Student: The target is an archaeal chorismate mutase domain-containing protein. Its helical site mixes greasy leucine, valine and methionine side chains with acids and bases. How does a nanobody cover the greasy parts without stranding those charges away from water?

The target sequence is: MGRTVPTWRIRIEKELGQLEHLKKALNVEDRLALELLVDGVRKRRSAGGMLPAHDVWKPMLISMLLECCQRLYRVEQMLHDLEG

The starting nanobody is: QVQLQESGGGLVQPGGSLRLSCAASGRRLSYYNMSWFRQAPGKEREFVATALWSEGSTFYADSVQGRFTVSRDNAKNTVYLQMNSLKPEDTAVYYCAIGRNELRVLEPDYWGQGTQVTVSS

Computed backbone of the complex, before any changes:
């Protein structure tokens, strides 16, 4: 009989909940930035579950970095559209 | 030339509701965050809420979270602020503002003229 392990979704939400304490120490713009990264993690939960990791922070950090990259692409798209 | 015009302000009793609108002219707002700020007499202007342009995410000041809802209609070039459960502390001039940088919402590029909201018995 195997041990019951919290699902990937539950483990991620537990760690995201810990960030609420950090938000209280951040100014408004840094809180907004953190919330955007948290949304980036939530968007990618299924992809994060493909990594063989006990520590959920590795796939969470990768998701946050990917969110930053995608937001950079959107800024580049905006700059291109404003040229025309 | 961008012009922002707020409307919907007025006098309301505590616990009441108001819906503010801000219409933009002279420019399409597809790549602008659309934000609300307020300034009470004798106080500094403070951030209230924003609707970001890239994915429509919204973000609120703690003092209004759960009571106010910001929304945008890009086809009408308009942002709205639904204000529920109003308190006397919400009394202020409310300003619409827009800017392109989703990480610099406290530094918008253009401001409206403001609309007065008064919450009083």
């Amino acid at each position: 009989m195997g041990r019951t392990v919290p699902t990937w979704r539950i483990r991620i939400e537990k760690e995201l909940g810990q960030l609420e304490h950090l938000k209280k120490a951040l100014n408004v713009e840094d809180r907004l930035a953190l919330e955007l990264l948290v949304d980036g993690v939530r968007k990618r939960r299924s992809a994060g579950g493909m990594l063989p990791a006990h520590d959920v922070w590795k796939p969470m950090l990768i998701s946050m970095l990917l969110e930053c990259c995608q937001r950079l692409y959107r800024v580049e798209q905006m700059l291109h559209d404003l040229e025309g | 030339q961008v012009q922002l015009q707020e409307s919907g302000g007025g006098l309301v009793q505590p616990g009441g509701s108001l819906r503010l609108s801000c219409a933009a002219s002279g420019r399409r707002l597809s790549y602008y965050n659309m934000s609300w700020f307020r300034q009470a007499p004798g106080k500094e202007r403070e951030f209230v809420a924003t609707a970001l342009w890239s994915e429509g995410s919204t973000f609120y000041a703690d003092s209004v979270q759960g009571r106010f809802t910001v929304s945008r209609d890009n086809a009408k070039n308009t942002v709205y602020l639904q204000m529920n459960s109003l308190k006397p502390e919400d009394t202020a001039v409310y300003y619409c503002a827009i800017g392109r940088n989703e990480l610099r919402v406290l530094e918008p590029d253009y401001w409206g003229q403001g609309t007065q909201v008064t919450v009083s018995s």

Tutor: We can compare each mutant with the reference, the best design so far. All structures and binding outcomes here come from computation, not measurement. Numbering runs sequentially along each chain, without an antibody scheme, and mutations are always in the binder.

Student: What happens with S54E in CDR2, plus E102V and L103R in CDR3?

Tutor: That mutant is a far poorer predicted binder. In the reference, S54 grazes target R71 and R74, E102 forms a salt bridge with R71, and L103 rests on target A33. Losing the bridge and putting charge at a nonpolar contact may both hurt, but the mutant cannot be placed reliably, so its contacts are unknown.

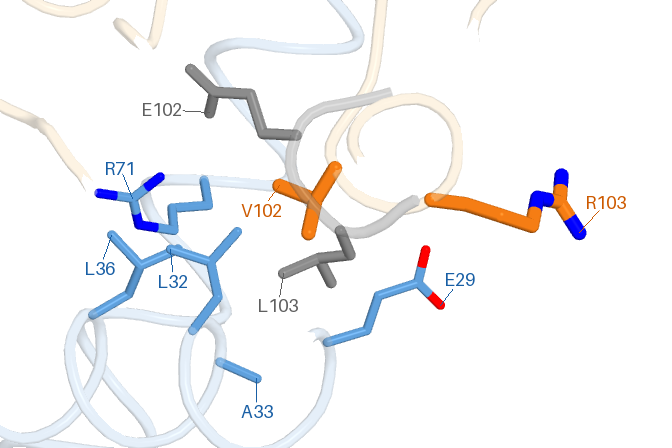
L103R and E102V are overlaid on the reference pose near target A33 and R71, with old side chains gray, new ones orange and target residues blue. The close-ups each come from a single predicted structure, whose polar contacts are dashed; the description keeps to bonds found in a majority of the models.

Student: What about Y31M, R100F and L103H?

Tutor: Binding is much less likely, by the model. Y31 in CDR1 lies against target M78 and D81 and hydrogen-bonds to D81, while R100 in CDR3 touches target L82. Methionine lacks tyrosine's hydroxyl, but with three mutations and no dependable pose, I cannot single it out.

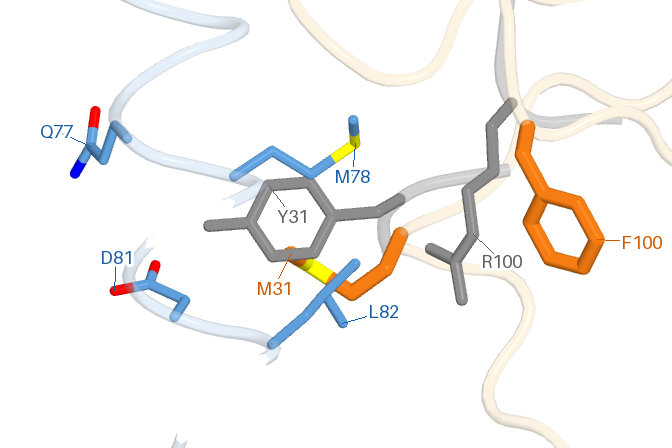
Y31M and R100F are overlaid on the reference pose beside target M78, D81 and L82.

Student: And S54E and L103R with R104Y?

Tutor: This is also a much poorer predicted binder, with no clear placement. E102 stays this time, but tyrosine cannot reproduce the salt bridge between R104 and target E29.

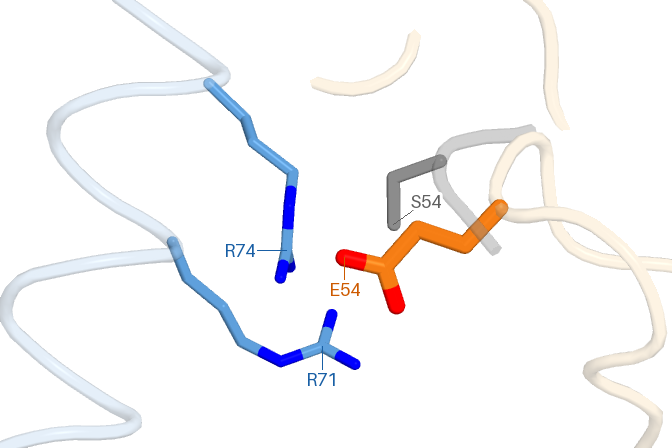
S54E is overlaid on the reference pose near target R71 and R74.

Student: What does R104Y do alone?

Tutor: It is enough to make the nanobody far less likely to bind, by the model. No convincing complex emerges, which suggests that pairing with target E29 matters and that a neutral ring is no substitute.

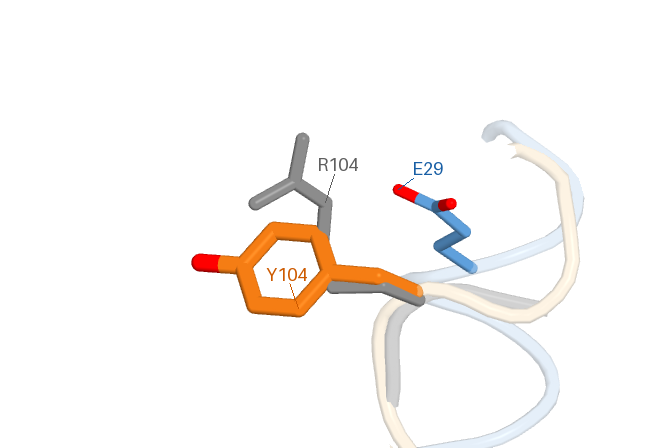
R104Y is shown with target E29.

Student: How does Y31F fare?

Tutor: It gives a far poorer predicted binder. Phenylalanine keeps the ring that covers target M78 and removes only the hydroxyl. The new pose is uncertain, but the likely cost is the hydrogen bond to target D81.

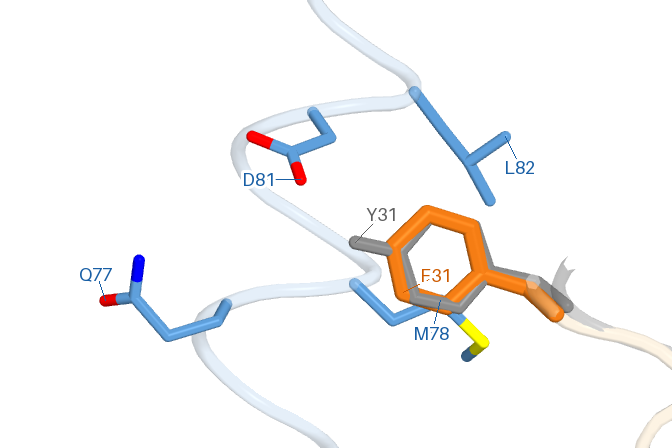
Y31F is shown beside target Q77, M78, D81 and L82.

Student: Suppose Y31V, S54G and R104Q come together.

Tutor: By the model, that mutant is much less likely to bind, and its position is unresolved. Valine lacks the ring and hydroxyl that meet target M78 and D81, and glutamine offers target E29 no opposite charge. Glycine may also loosen CDR2, though these effects cannot be separated.

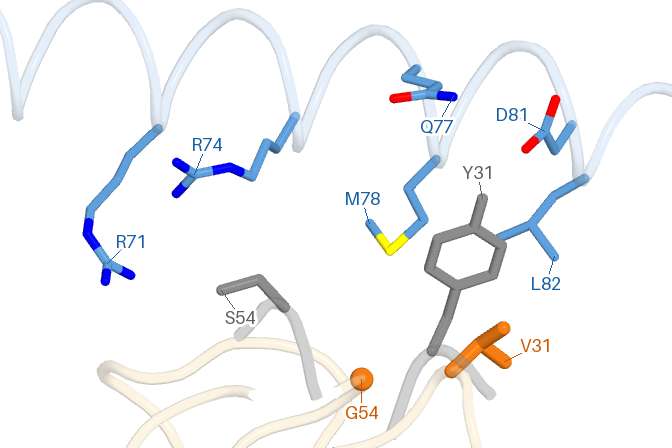
Y31V and S54G are overlaid on the reference pose near target R71, R74, M78 and D81.

Student: What about L103P?

Tutor: The result is a much poorer predicted binder, without a trustworthy pose. Leucine contacts target A33, whereas proline reaches less far and restricts the backbone. Either lost packing or a reshaped CDR3 could be responsible.

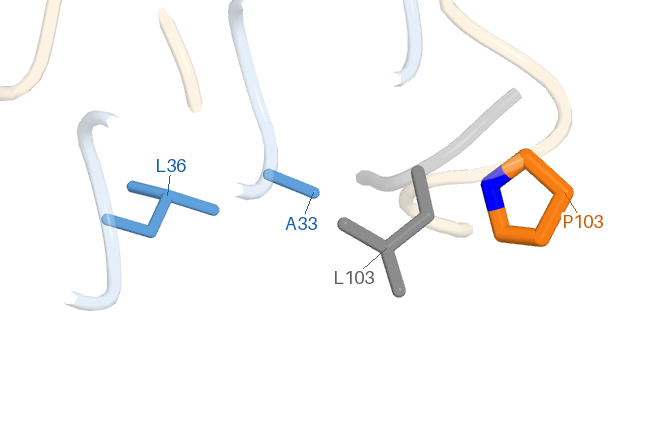
L103P is overlaid on the reference pose beside target A33 and L36.

Student: And L52T, S54D and F59L, all in CDR2?

Tutor: Together they make binding far less likely, by the model. In the reference, L52 touches target L36, and F59 spreads over target V28, R31, L32 and E35. Smaller replacements may cover that patch poorly. With no reliable structure, I cannot tell whether D54 reaches the nearby target arginines.

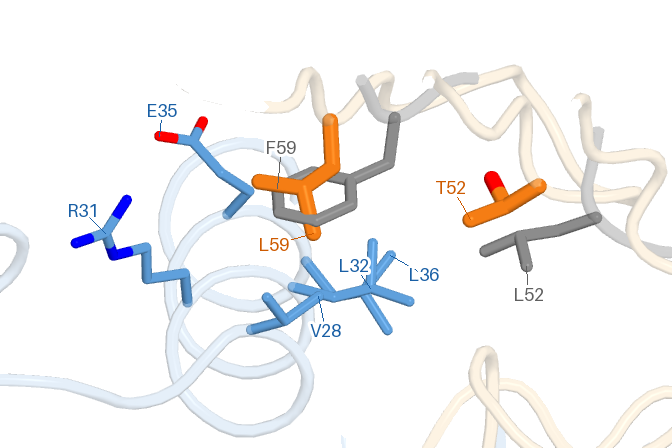
F59L and L52T are shown with target V28, R31, L32, E35 and L36.

Student: What does R100Y do?

Tutor: It yields a far poorer predicted binder. Arginine leans on target L82, and tyrosine might seem able to do likewise, yet no credible pose appears. The contacts do not explain this result.

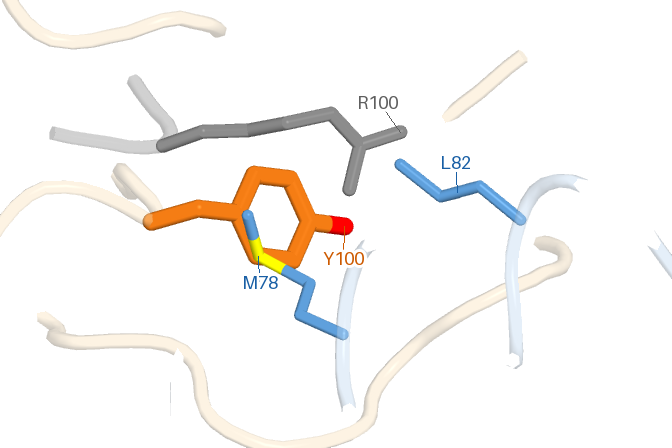
R100Y is shown near target M78 and L82.

Student: How about F59I by itself?

Tutor: That mutant is much less likely to bind, by the model, and has no settled placement. Isoleucine is still greasy, so shape probably matters: a branched chain may not span the target surface from V28 to E35 as the flat ring does.

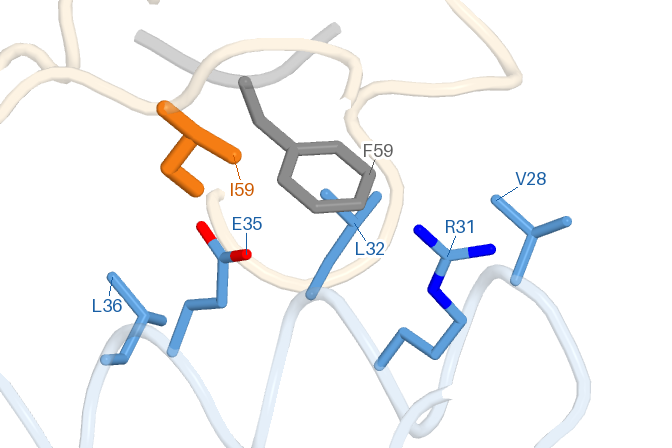
F59I is shown against target V28, R31, L32 and E35.

Student: What follows from Y31R, L103E and L106V?

Tutor: A far poorer predicted binder, again with uncertain geometry. Two packing residues become charged. L106 nestles against target V28 and E29 and hydrogen-bonds to E29 through its backbone. Valine could keep that bond in principle but has less reach, and its share of the loss is unknown.

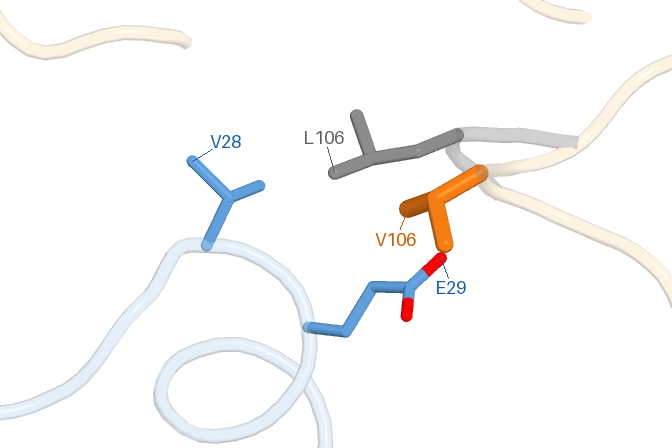
L106V is overlaid on the reference pose beside target V28 and E29.

Student: And L52R, E55Q and R100A?

Tutor: The model makes this one much less likely to bind and cannot place it. E55 forms salt bridges with target K43, R71 and R74, which glutamine cannot do. Arginine also brings charge to the contact with target L36, and alanine removes most of the chain touching target L82. Any of these could contribute.

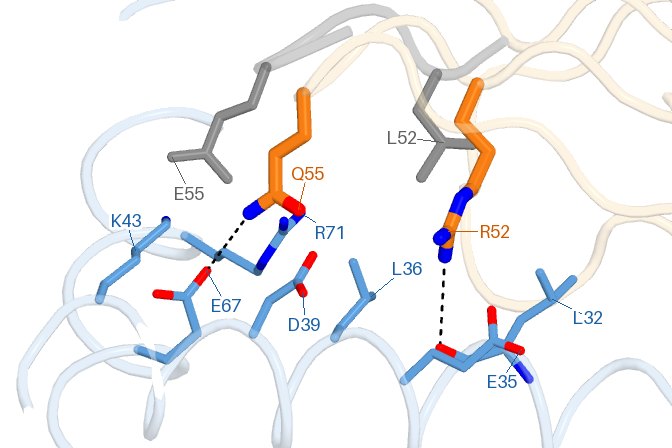
E55Q and L52R are shown near target L36, K43, E67 and R71.

Student: What happens with S57K?

Tutor: It is a better predicted binder and becomes the reference. Serine in this CDR2 position only brushes target L36. Lysine lies against L36 and forms salt bridges with target E35 and D39. Its hydrocarbon stem and charged tip seem to suit a greasy spot bordered by acids.

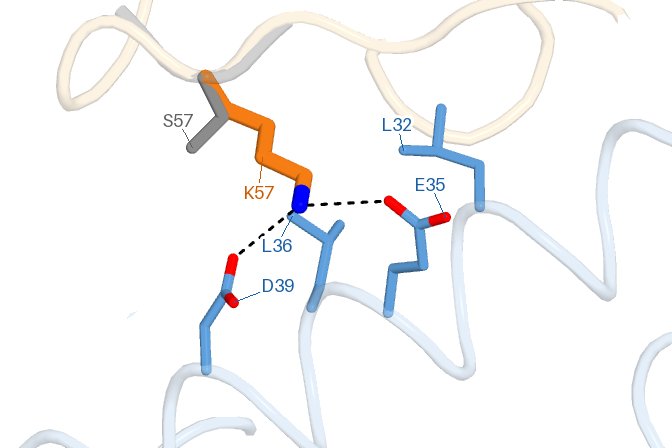
S57K is shown with target L32, E35, L36 and D39.

Student: With K57 in place, what do Y31R, W53R and E55T do?

Tutor: They leave the nanobody far less likely to bind, by the model, with no dependable pose. Y31 and W53 both cover target M78, and W53 also meets target R74. Replacing those rings with arginines while removing the acid at 55 plausibly costs packing and creates repulsion near target R71 and R74.

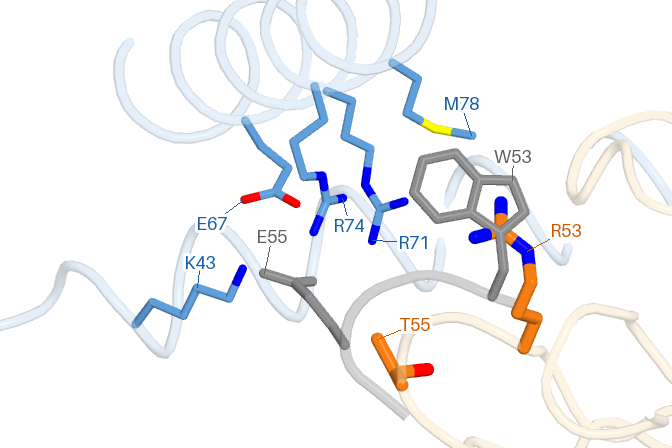
E55T and W53R are shown near target K43, R71, R74 and M78.

Student: What about E55D, K57Y and R100M?

Tutor: This mutant is more likely to bind, by the model, so all three mutations carry forward. The shorter D55 loses the bridge to target K43 but keeps those to R71 and R74, and remains near the like-charged target E67. Y57 trades lysine's salt bridges for packing across target L32, E35, L36 and D39, plus a hydrogen bond to E35. M100 contacts target M78, where arginine contacts L82.

Elsewhere, binder R28, S54 and L103 gain packing against target L82, R74 and L32, respectively, while binder F47 leaves target V28 and binder V105 leaves target L32. Broader coverage may outweigh the lost charge pairs, but no single mutation can take the credit.

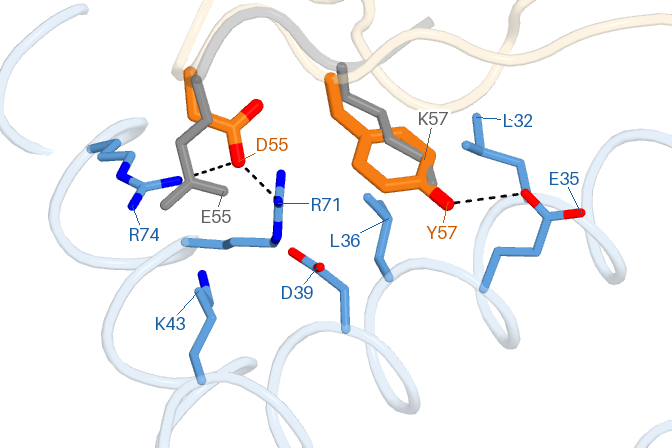
K57Y and E55D are shown with target L32, E35, L36, D39, K43, R71 and R74.

Student: From this reference, how does D55F fare?

Tutor: It is a much poorer predicted binder. The ring lies against target R71 and R74, but the salt bridges disappear. Binder S54 and L103 lose their packing on target R74 and L32, and binder Y60 loses a backbone hydrogen bond to target R31, although V105 regains target L32. Simply touching these arginines apparently cannot replace balancing their charge.

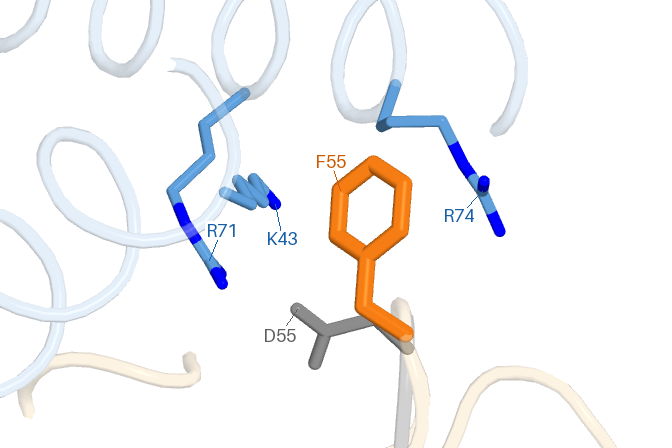
D55F is shown beside target K43, R71 and R74.

Student: And D55Q?

Tutor: Binding becomes far less likely, by the model, and the pose is unresolved. Glutamine can form hydrogen bonds but lacks aspartate's charge for pairing with target R71 and R74. Together with D55F, this suggests that position 55 needs an acid.

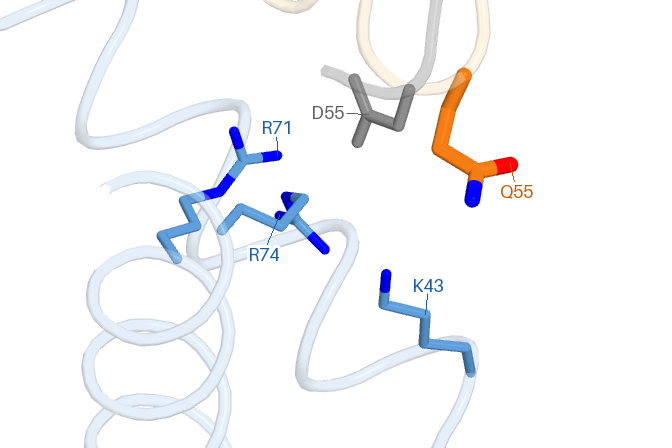
D55Q is shown beside target K43, R71 and R74.

Student: What do Y31P, F59V and R104K give?

Tutor: A far poorer predicted binder that cannot be positioned reliably. Proline removes the ring and hydroxyl serving target M78, D81 and L82, and valine removes the ring over target V28 and L32. Lysine keeps a positive charge for target E29, so it might be tolerated alone, but this mutant cannot tell us.

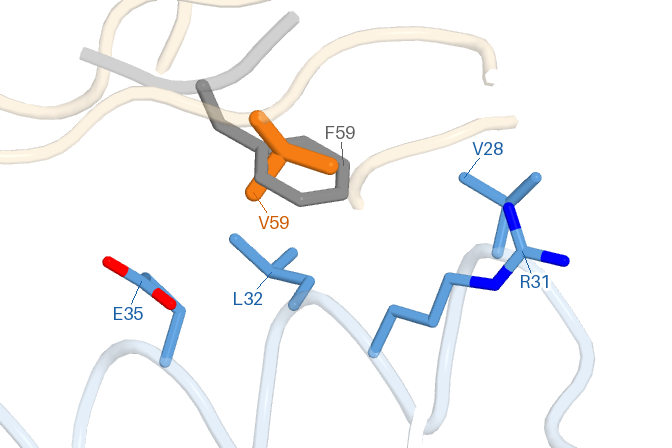
F59V is shown against target V28, R31, L32 and E35.

Student: Which design comes out best overall?

Tutor: The one carrying E55D, S57Y and R100M relative to the start. It is a far better predicted binder than the starting nanobody, with a confidently modelled interface.

Its sequence is: QVQLQESGGGLVQPGGSLRLSCAASGRRLSYYNMSWFRQAPGKEREFVATALWSDGYTFYADSVQGRFTVSRDNAKNTVYLQMNSLKPEDTAVYYCAIGMNELRVLEPDYWGQGTQVTVSS

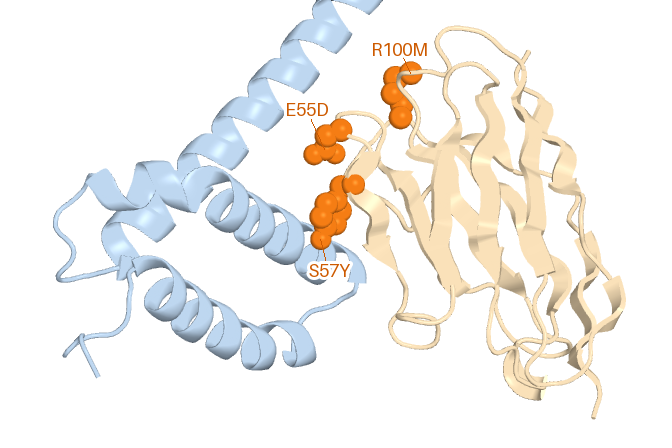
The final complex shows the target in pale blue and the binder in pale orange, with side chains that differ from the start as orange spheres.

Student: So what does this target want from a binder?

Tutor: The predictions favor broad packing with matched charges around it. They favor tyrosine at binder position 31, covering target M78 and hydrogen-bonding to D81, and phenylalanine at 59, over target V28 and L32. Position 57 appears to suit a large side chain with a polar tip, reaching target L36 and its neighboring acids: lysine helps alone, and tyrosine does well alongside D55 and M100. Binder L52, W53, L103 and L106 add further packing.

For charge, the predictions favor an acid at 55 facing target R71 and R74, and arginine at 104 facing target E29, which the CDR3 backbone also hydrogen-bonds. The best design keeps binder E102 and D62 paired with target R71 and R31 as well. The predictions argue against neutralizing 55 or 104, removing the hydroxyl at 31 or the ring at 59, and placing tyrosine at 100 or proline at 103.